The target is a CENP-V/GFA domain-containing protein from leotiomyceta.

Target sequence: MATKAGGCLCGGVRYETWGEPIDKSVCHCPWCKKLSGAVYASQIVVHKDNYRVTKGTPKYFSFEHQGGRYGNWFCETCGSTVGRDASPFPDVRVIKLGTLDNLEDINWAKPQREIYTDARVSWVPSFDYCAQVPQLTTEVGLEREGTKA

Starting minibinder sequence: GSEPERLARRFKRRAKALYRRLKAAGDKEKQKQFINFFAFYYSIFRLAFAEGNEARIRLVRPLLDKLLARFS

Modelled complex:
């Protein structure tokens, strides 16, 4: 549908995204807090083919965790995170909502779930319009008995 | 049952079969990787079904298929 534009604070790195996002979420995990400098992150996850850098060349930082590489694309001039990726999920890109240009696009990206809510800062209330996910693994129930759907 | 519930059950059954094989192989690190990676996509998939979001279902289904194939 409509193309949504975003970028870093200084304008040196720009991107576009389009189409249906795979996920619209708030993440309370410690990594998201550290990488954003905020008490949670607000994000959309899009297919890699629905995202492109349109100006500049972002710098890349990554770290290893349990056999996966987790990356952060950022503007080296002003520090803004313009995207994230991870080797376990090679076909997706994560966009931080605060880097979108238009308020109407940020409003459109209203989260539908909060994840890692066990790490929510105590003075931040839950969003009542979001599904609450304490830890991702608790939702799947891959124990041996698996007789229920 | 509904079509969304049948699709979700098929993915979960495939994931349980894979998890059992990973347990039998004794590689605890791969077991943990698989649970975490599957949970990421599967939770998105379940929410999209609950909302009736067909476009998102079409986007996530092949991602789940690729993940399950990677661990096969």
């Amino acid at each position: 549908m409509a193309t949504k534009a975003g970028g870093c604070l200084c304008g040196g790195v720009r991107y576009e995204t389009w189409g249906e996002p795979i996920d619209k979420s708030v993440c309370h995990c410690p990594w998201c807090k550290k990488l954003s400098g905020a008490v949670y992150a607000s994000q959309i996850v899009v297919h890699k083919d629905n995202y492109r850098v349109t100006k500049g060349t972002p710098k890349y930082f990554s770290f290893e965790h349990q056999g996966g590489r987790y990356g952060n694309w950022f503007c080296e001039t002003c520090g803004s995170t313009v995207g994230r990726d991870a080797s376990p999920f090679p076909d997706v890109r994560v966009i931080k909502l605060g880097t979108l240009d238009n308020l109407e696009d940020i409003n459109w990206a209203k989260p539908q779930r909060e994840i890692y809510t066990d790490a929510r800062v105590s003075w931040v209330p839950s969003f009542d319009y979001c599904a609450q996910v304490p830890q991702l693994t608790t939702e799947v129930g891959l124990e041996r008995e698996g007789t229920k759907a | 049952g509904s079509e969304p519930e049948r699709l979700a059950r098929r993915f979960k059954r495939r994931a349980k079969a894979l998890y059992r094989r990973l347990k039998a192989a004794g590689d605890k690190e791969k077991q943990k990787q698989f649970i975490n990676f599957f949970a990421f996509y599967y939770s998105i998939f379940r929410l999209a079904f609950a909302e009736g979001n067909e476009a998102r279902i079409r986007l996530v289904r092949p991602l789940l298929d690729k993940l399950l194939a990677r661990f096969s």

Every structure and binding outcome here is a computed prediction, not a measurement.

## Step 1: positions 16 and 44

Tyrosine in place of the binder's Lys16 and lysine in place of its Ile44 are predicted to impair binding. Tyr16 hydrogen-bonds to the backbone of target Gly141, and Lys44 forms a salt bridge with target Asp23. However, Lys44 gives up packing against target Ile22 and brings positive charge near target Arg113, which may outweigh the new bonds. The starting design remains the incumbent.

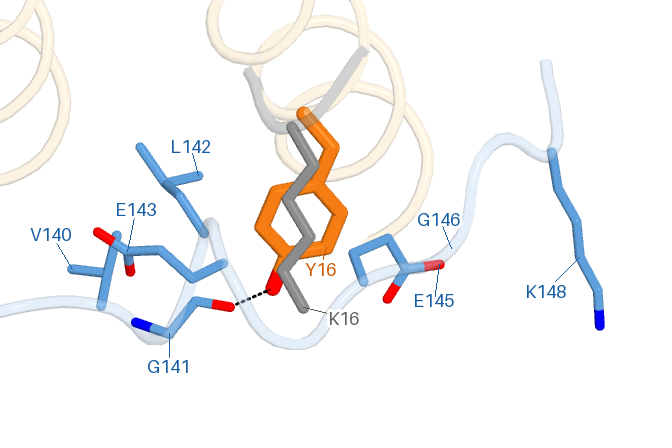
Tyrosine (orange) in place of Lys16 (gray), with target residues including Gly141 and Leu142 in blue. Throughout, dashed lines are the polar contacts of just the one model drawn; the description keeps to bonds found in a majority of the models.

## Step 2: positions 35 and 47

With leucine in place of Ile35 and asparagine in place of Leu47, computed binding goes up. On helix 2, Leu35 keeps target Thr137 and also reaches Leu142 and Glu143, perhaps because it branches farther from the backbone. Asn47 leaves target Gln112 but stays against Arg113, a charged neighbor that may prefer an amide. Both edits carry forward.

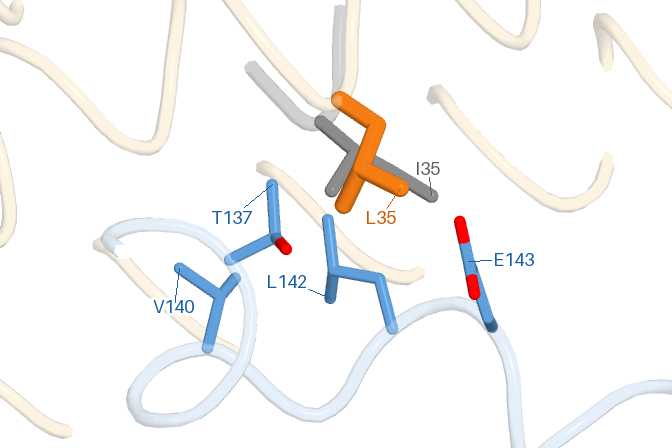
Leucine in place of Ile35, with target Thr137, Leu142 and Glu143.

## Step 3: positions 40, 56 and 63

Methionine in place of Phe40, asparagine in place of Arg56 and isoleucine in place of Leu63 give a large predicted loss. The variant cannot be placed reliably, so its contacts are unknown. In the incumbent, Arg56 on helix 3 spans target Glu20, Pro21, Ile22 and Gln112, a reach asparagine probably cannot match.

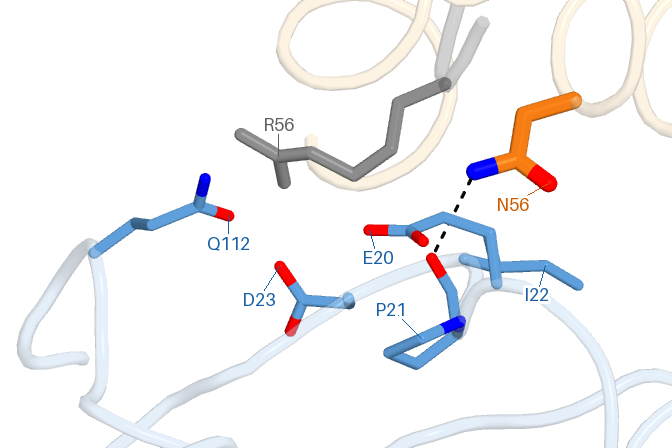
Asparagine in place of Arg56, with target Glu20, Ile22 and Gln112.

## Step 4: positions 16, 36 and 37

A variant with arginine in place of Lys16, glutamate in place of Asn36 and tyrosine in place of Phe37 comes out ahead in the prediction and becomes the incumbent. Glu36 keeps the hydrogen bond to target Gln66 and adds one to His65. Tyr37 preserves ring packing against target Pro88 and Phe89, while Arg16 only grazes the surface. The added bond may help, but no edit is isolated.

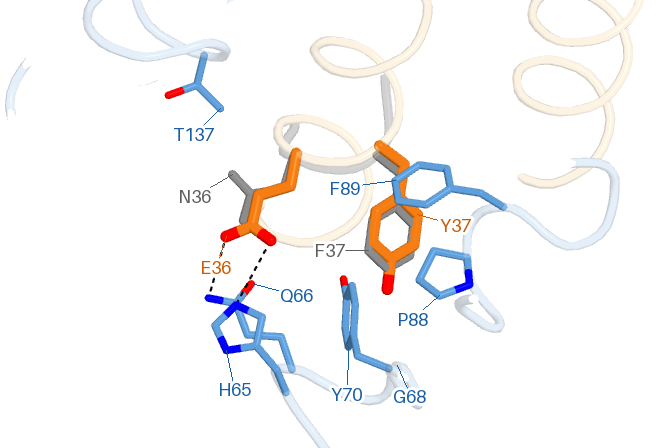
Tyrosine in place of Phe37 and glutamate in place of Asn36, with target His65, Gln66, Pro88 and Phe89.

## Step 5: positions 43, 51 and 68

Threonine in place of Ser43, glutamine in place of Glu51 and isoleucine in place of Leu68 are predicted to improve binding. Thr43 retains the hydrogen bond to target Arg113 and adds packing against Leu136, plausibly through its extra methyl group. Gln51 still bonds to target Gln112, and Ile68 makes no lasting contact. All three carry forward, although Glu36 loses its bond to target His65.

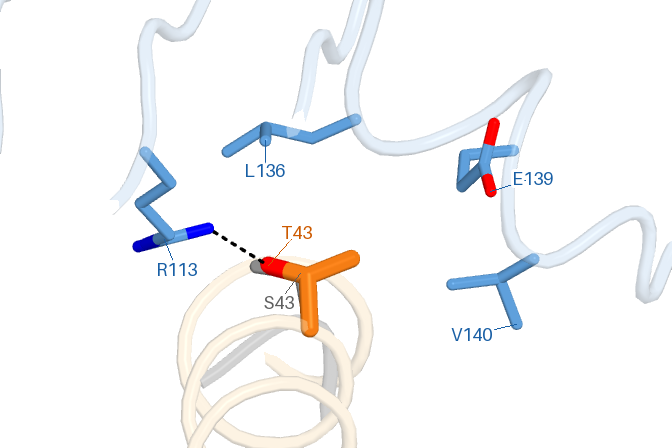
Threonine in place of Ser43, with target Arg113 and Leu136.

## Step 6: positions 43, 47 and 66

With histidine in place of Thr43, leucine in place of Asn47 and serine in place of Lys66, computed binding goes down. His43 still bonds to target Arg113 but trades Leu136 for Val133, and Leu47 regains target Gln112. Short, neutral Ser66 loses the salt bridge to target Asp91, a likely cost.

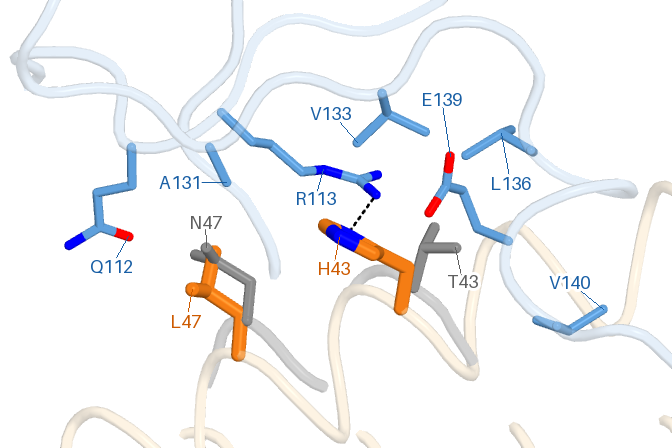
Histidine in place of Thr43 and leucine in place of Asn47, with target Gln112, Arg113 and Val133.

## Step 7: positions 29, 33 and 38

Tyrosine in place of Glu29, serine in place of Gln33 and asparagine in place of Phe38 come out far behind in the prediction. Tyr29 rests against target Gln66, but Ser33 loses the hydrogen bond to that residue's backbone. Asn38 keeps target Leu142 and loses Val140; a small amide probably covers this hydrophobic pair poorly.

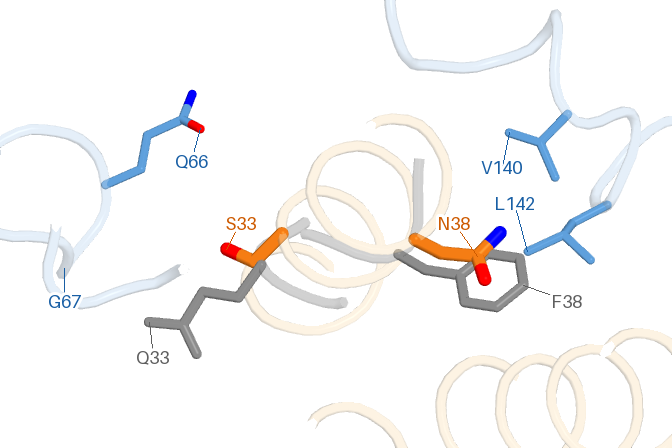
Asparagine in place of Phe38 and serine in place of Gln33, with target Gln66, Val140 and Leu142.

## Step 8: positions 16, 29 and 63

A design with leucine in place of Arg16, lysine in place of Glu29 and lysine in place of Leu63 is predicted to bind more weakly. Leu16 exchanges target Thr147 for Leu142 and Glu145, and Lys29 stays peripheral. Lys63 leaves target Asp91 for Ile22, Val92 and a hydrogen bond to His47. These contacts do not readily explain the loss.

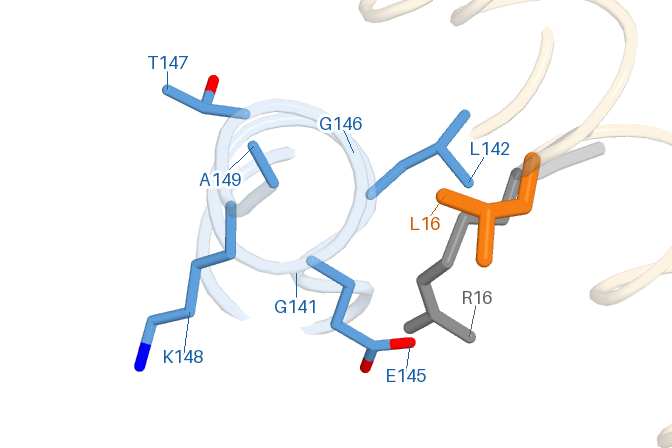
Leucine in place of Arg16, with target Leu142, Glu145 and Thr147.

## Step 9: positions 41 and 56

Glutamate in place of Tyr41 and tyrosine in place of Arg56 are predicted to impair binding severely. No trustworthy arrangement of the complex emerges. The edits remove a ring that lies against target Phe89 and the charge that pairs with target Glu20, and either could matter.

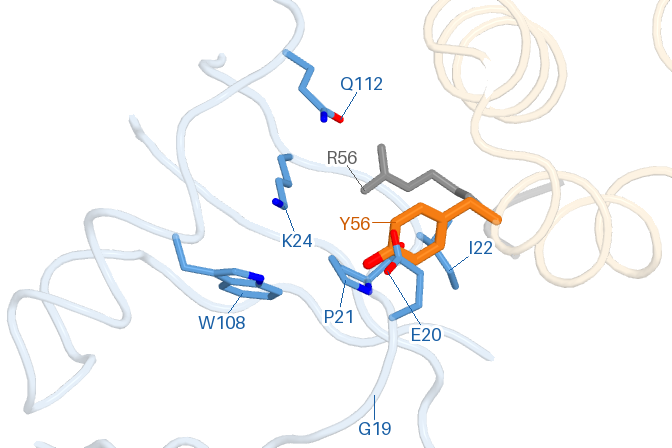
Tyrosine in place of Arg56, laid onto the incumbent's pose, with target Glu20, Ile22 and Gln112.

## Step 10: positions 9, 29 and 40

Tyrosine in place of Arg9, lysine in place of Glu29 and leucine in place of Phe40 bring a predicted loss. Binder positions 9 and 29 have little contact before or after. Leu40 keeps target Phe89 and adds Leu136, so the cause is unclear, though an aromatic partner may suit Phe89 better.

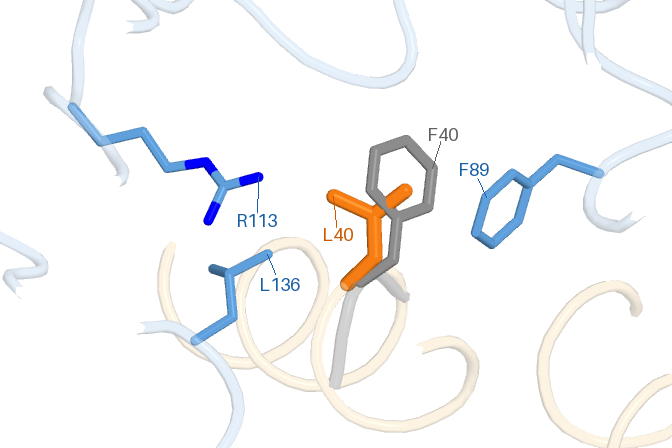
Leucine in place of Phe40, with target Phe89, Arg113 and Leu136.

## Step 11: positions 60, 66 and 70

With alanine in place of Val60, tyrosine in place of Lys66 and glutamine in place of Arg70, computed binding goes down sharply. The variant's placement is uncertain. In the incumbent, Val60 only brushes target Ile22, whereas Lys66 pairs with target Asp91 and Arg70 bonds to the backbone of target Pro88. Removing both basic side chains may unmoor the end of helix 3.

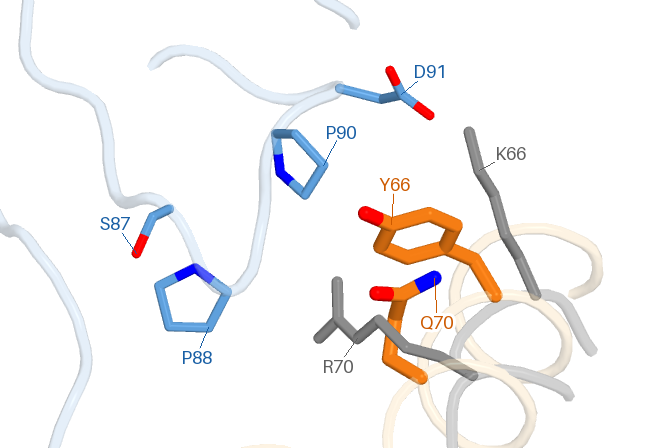
Glutamine in place of Arg70 and tyrosine in place of Lys66, with target Pro88 and Asp91.

## Step 12: positions 16, 19 and 56

Alanine in place of Arg16, tryptophan in place of Tyr19 and tyrosine in place of Arg56 produce a large predicted loss. On helix 1, Ala16 meets target Glu145 and Trp19 keeps target Glu143. Tyr56 lies against target Pro21 and Ile22 without arginine's salt bridge or hydrogen bonds, and binder Asn53 loses its bond to target Glu20. Packing alone appears unable to replace this polar network.

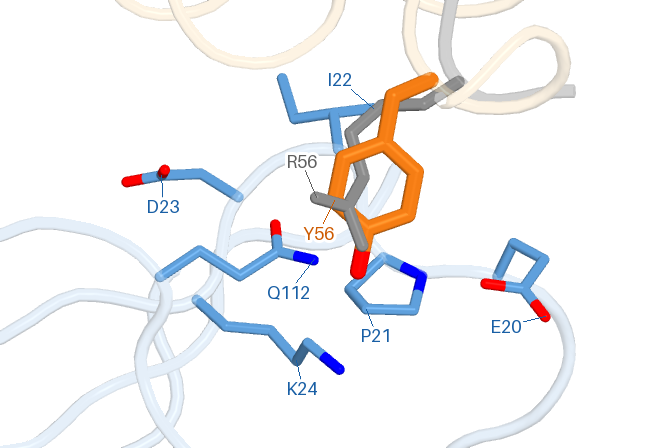
Tyrosine in place of Arg56, with target Glu20, Pro21 and Ile22.

## Step 13: positions 12, 34 and 63

A variant with glutamate in place of Lys12, leucine in place of Phe34 and phenylalanine in place of Leu63 is predicted to bind far more weakly. Glu12 cannot donate lysine's hydrogen bond to the backbone of target Val140, and Leu34 scarcely reaches target Leu142. Phe63 spreads across target Ile22, His47, Asp91 and Val92, but this broader contact does not rescue the design.

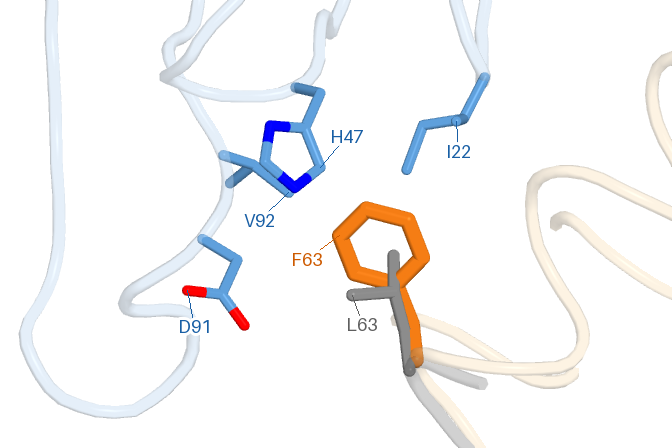
Phenylalanine in place of Leu63, with target Ile22, His47, Asp91 and Val92.

## Step 14: positions 12, 36 and 43

Arginine in place of Lys12, arginine in place of Glu36 and asparagine in place of Thr43 come out behind in the prediction. Arg36 bonds to target Gln66, and Asn43 keeps target Arg113 and Leu136. Arg12 retains the backbone bond but approaches target Arg144, while binder Phe38 loses target Val140. Charge repulsion and lost packing may both contribute.

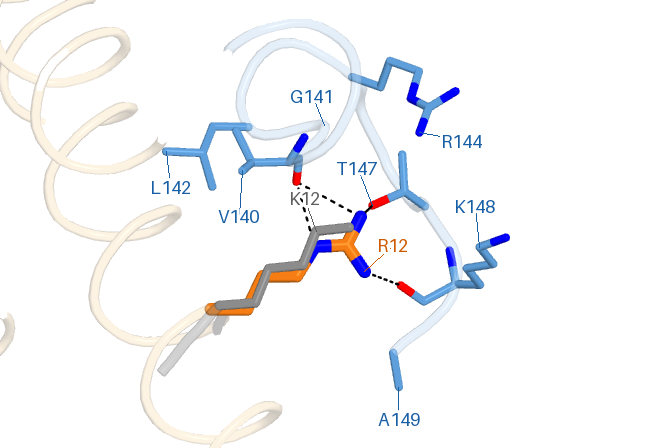
Arginine in place of Lys12, with target Val140 and Arg144.

## Step 15: positions 35, 41 and 59

With phenylalanine in place of Leu35, arginine in place of Tyr41 and glycine in place of Leu59, computed binding falls steeply. The modeled complex is too uncertain to assign contacts. Possible causes include crowding near target Leu142, loss of the ring beside target Phe89, and a glycine that loosens helix 3 and uncovers target Ile22.

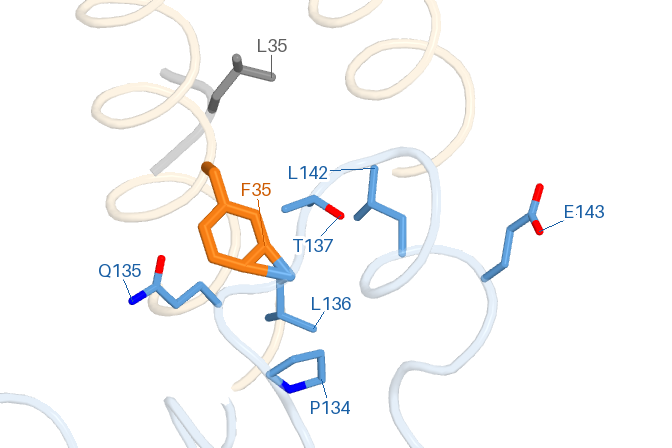
Phenylalanine in place of Leu35, with target Thr137, Leu142 and Glu143.

## Step 16: positions 41 and 56

Leucine in place of Tyr41 and glutamate in place of Arg56 are predicted to impair binding greatly. Leu41 still meets target Phe89. Glu56 loses arginine's bonds and sets a negative charge beside target Glu20, making charge reversal the likelier cause.

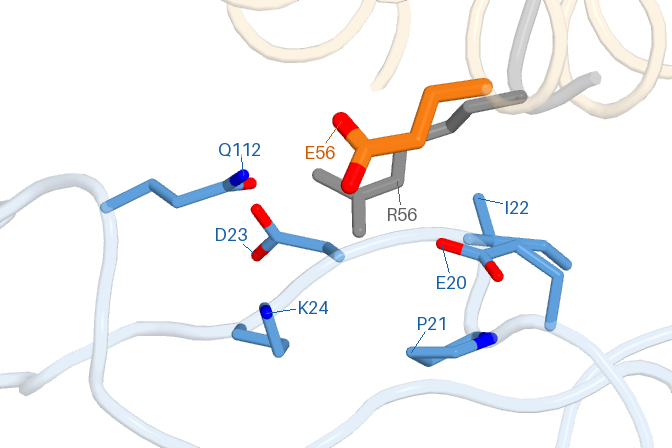
Glutamate in place of Arg56, with target Glu20, Lys24 and Gln112.

## The resulting design

The best design is the incumbent from step 5, which is predicted to bind far more tightly than the start. Its edits are Arg16, Leu35, Glu36, Tyr37, Thr43, Asn47, Gln51 and Ile68.

Final sequence: GSEPERLARRFKRRARALYRRLKAAGDKEKQKQFLEYFAFYYTIFRNAFAQGNEARIRLVRPLLDKLIARFS

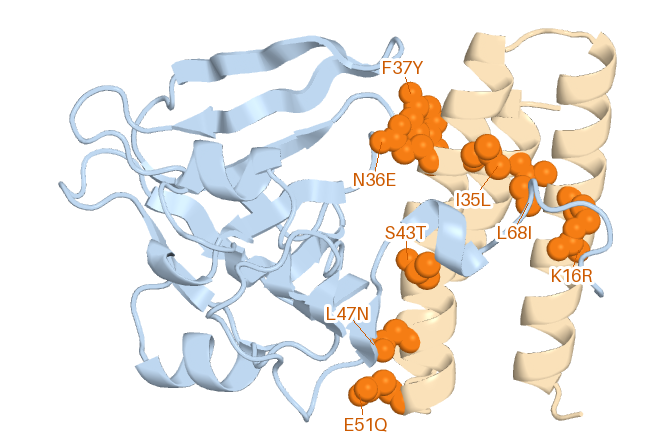
The final complex, with the target in pale blue, the binder in pale orange and side chains that differ from the start as orange spheres.

## What the predictions favor

Because every step combines edits, preferences at single positions are inferences. Along binder helix 2, the predictions favor aromatic rings at 37, 40 and 41 against target Phe89, with Phe34, Leu35 and Phe38 covering the patch around target Val140 and Leu142. Beside target Arg113, they favor a compact hydrogen-bonding threonine at 43 and asparagine over leucine at 47, while position 44 stays hydrophobic against target Ile22.

Polar anchors surround this core. The best supported is binder Arg56, which engages target Glu20, Pro21 and Gln112: every variant replacing it shows a large predicted loss. The predictions also favor Lys66 opposite target Asp91, and long hydrogen-bond donors at binder positions 12, 33 and 70 that reach the target's backbone.

They disfavor removing these anchors, replacing core rings with smaller or charged side chains, and placing like charges near target Glu20, Arg113 or Arg144. Extra contacts alone, such as those from bulkier or longer side chains at binder position 63, do not ensure a predicted gain.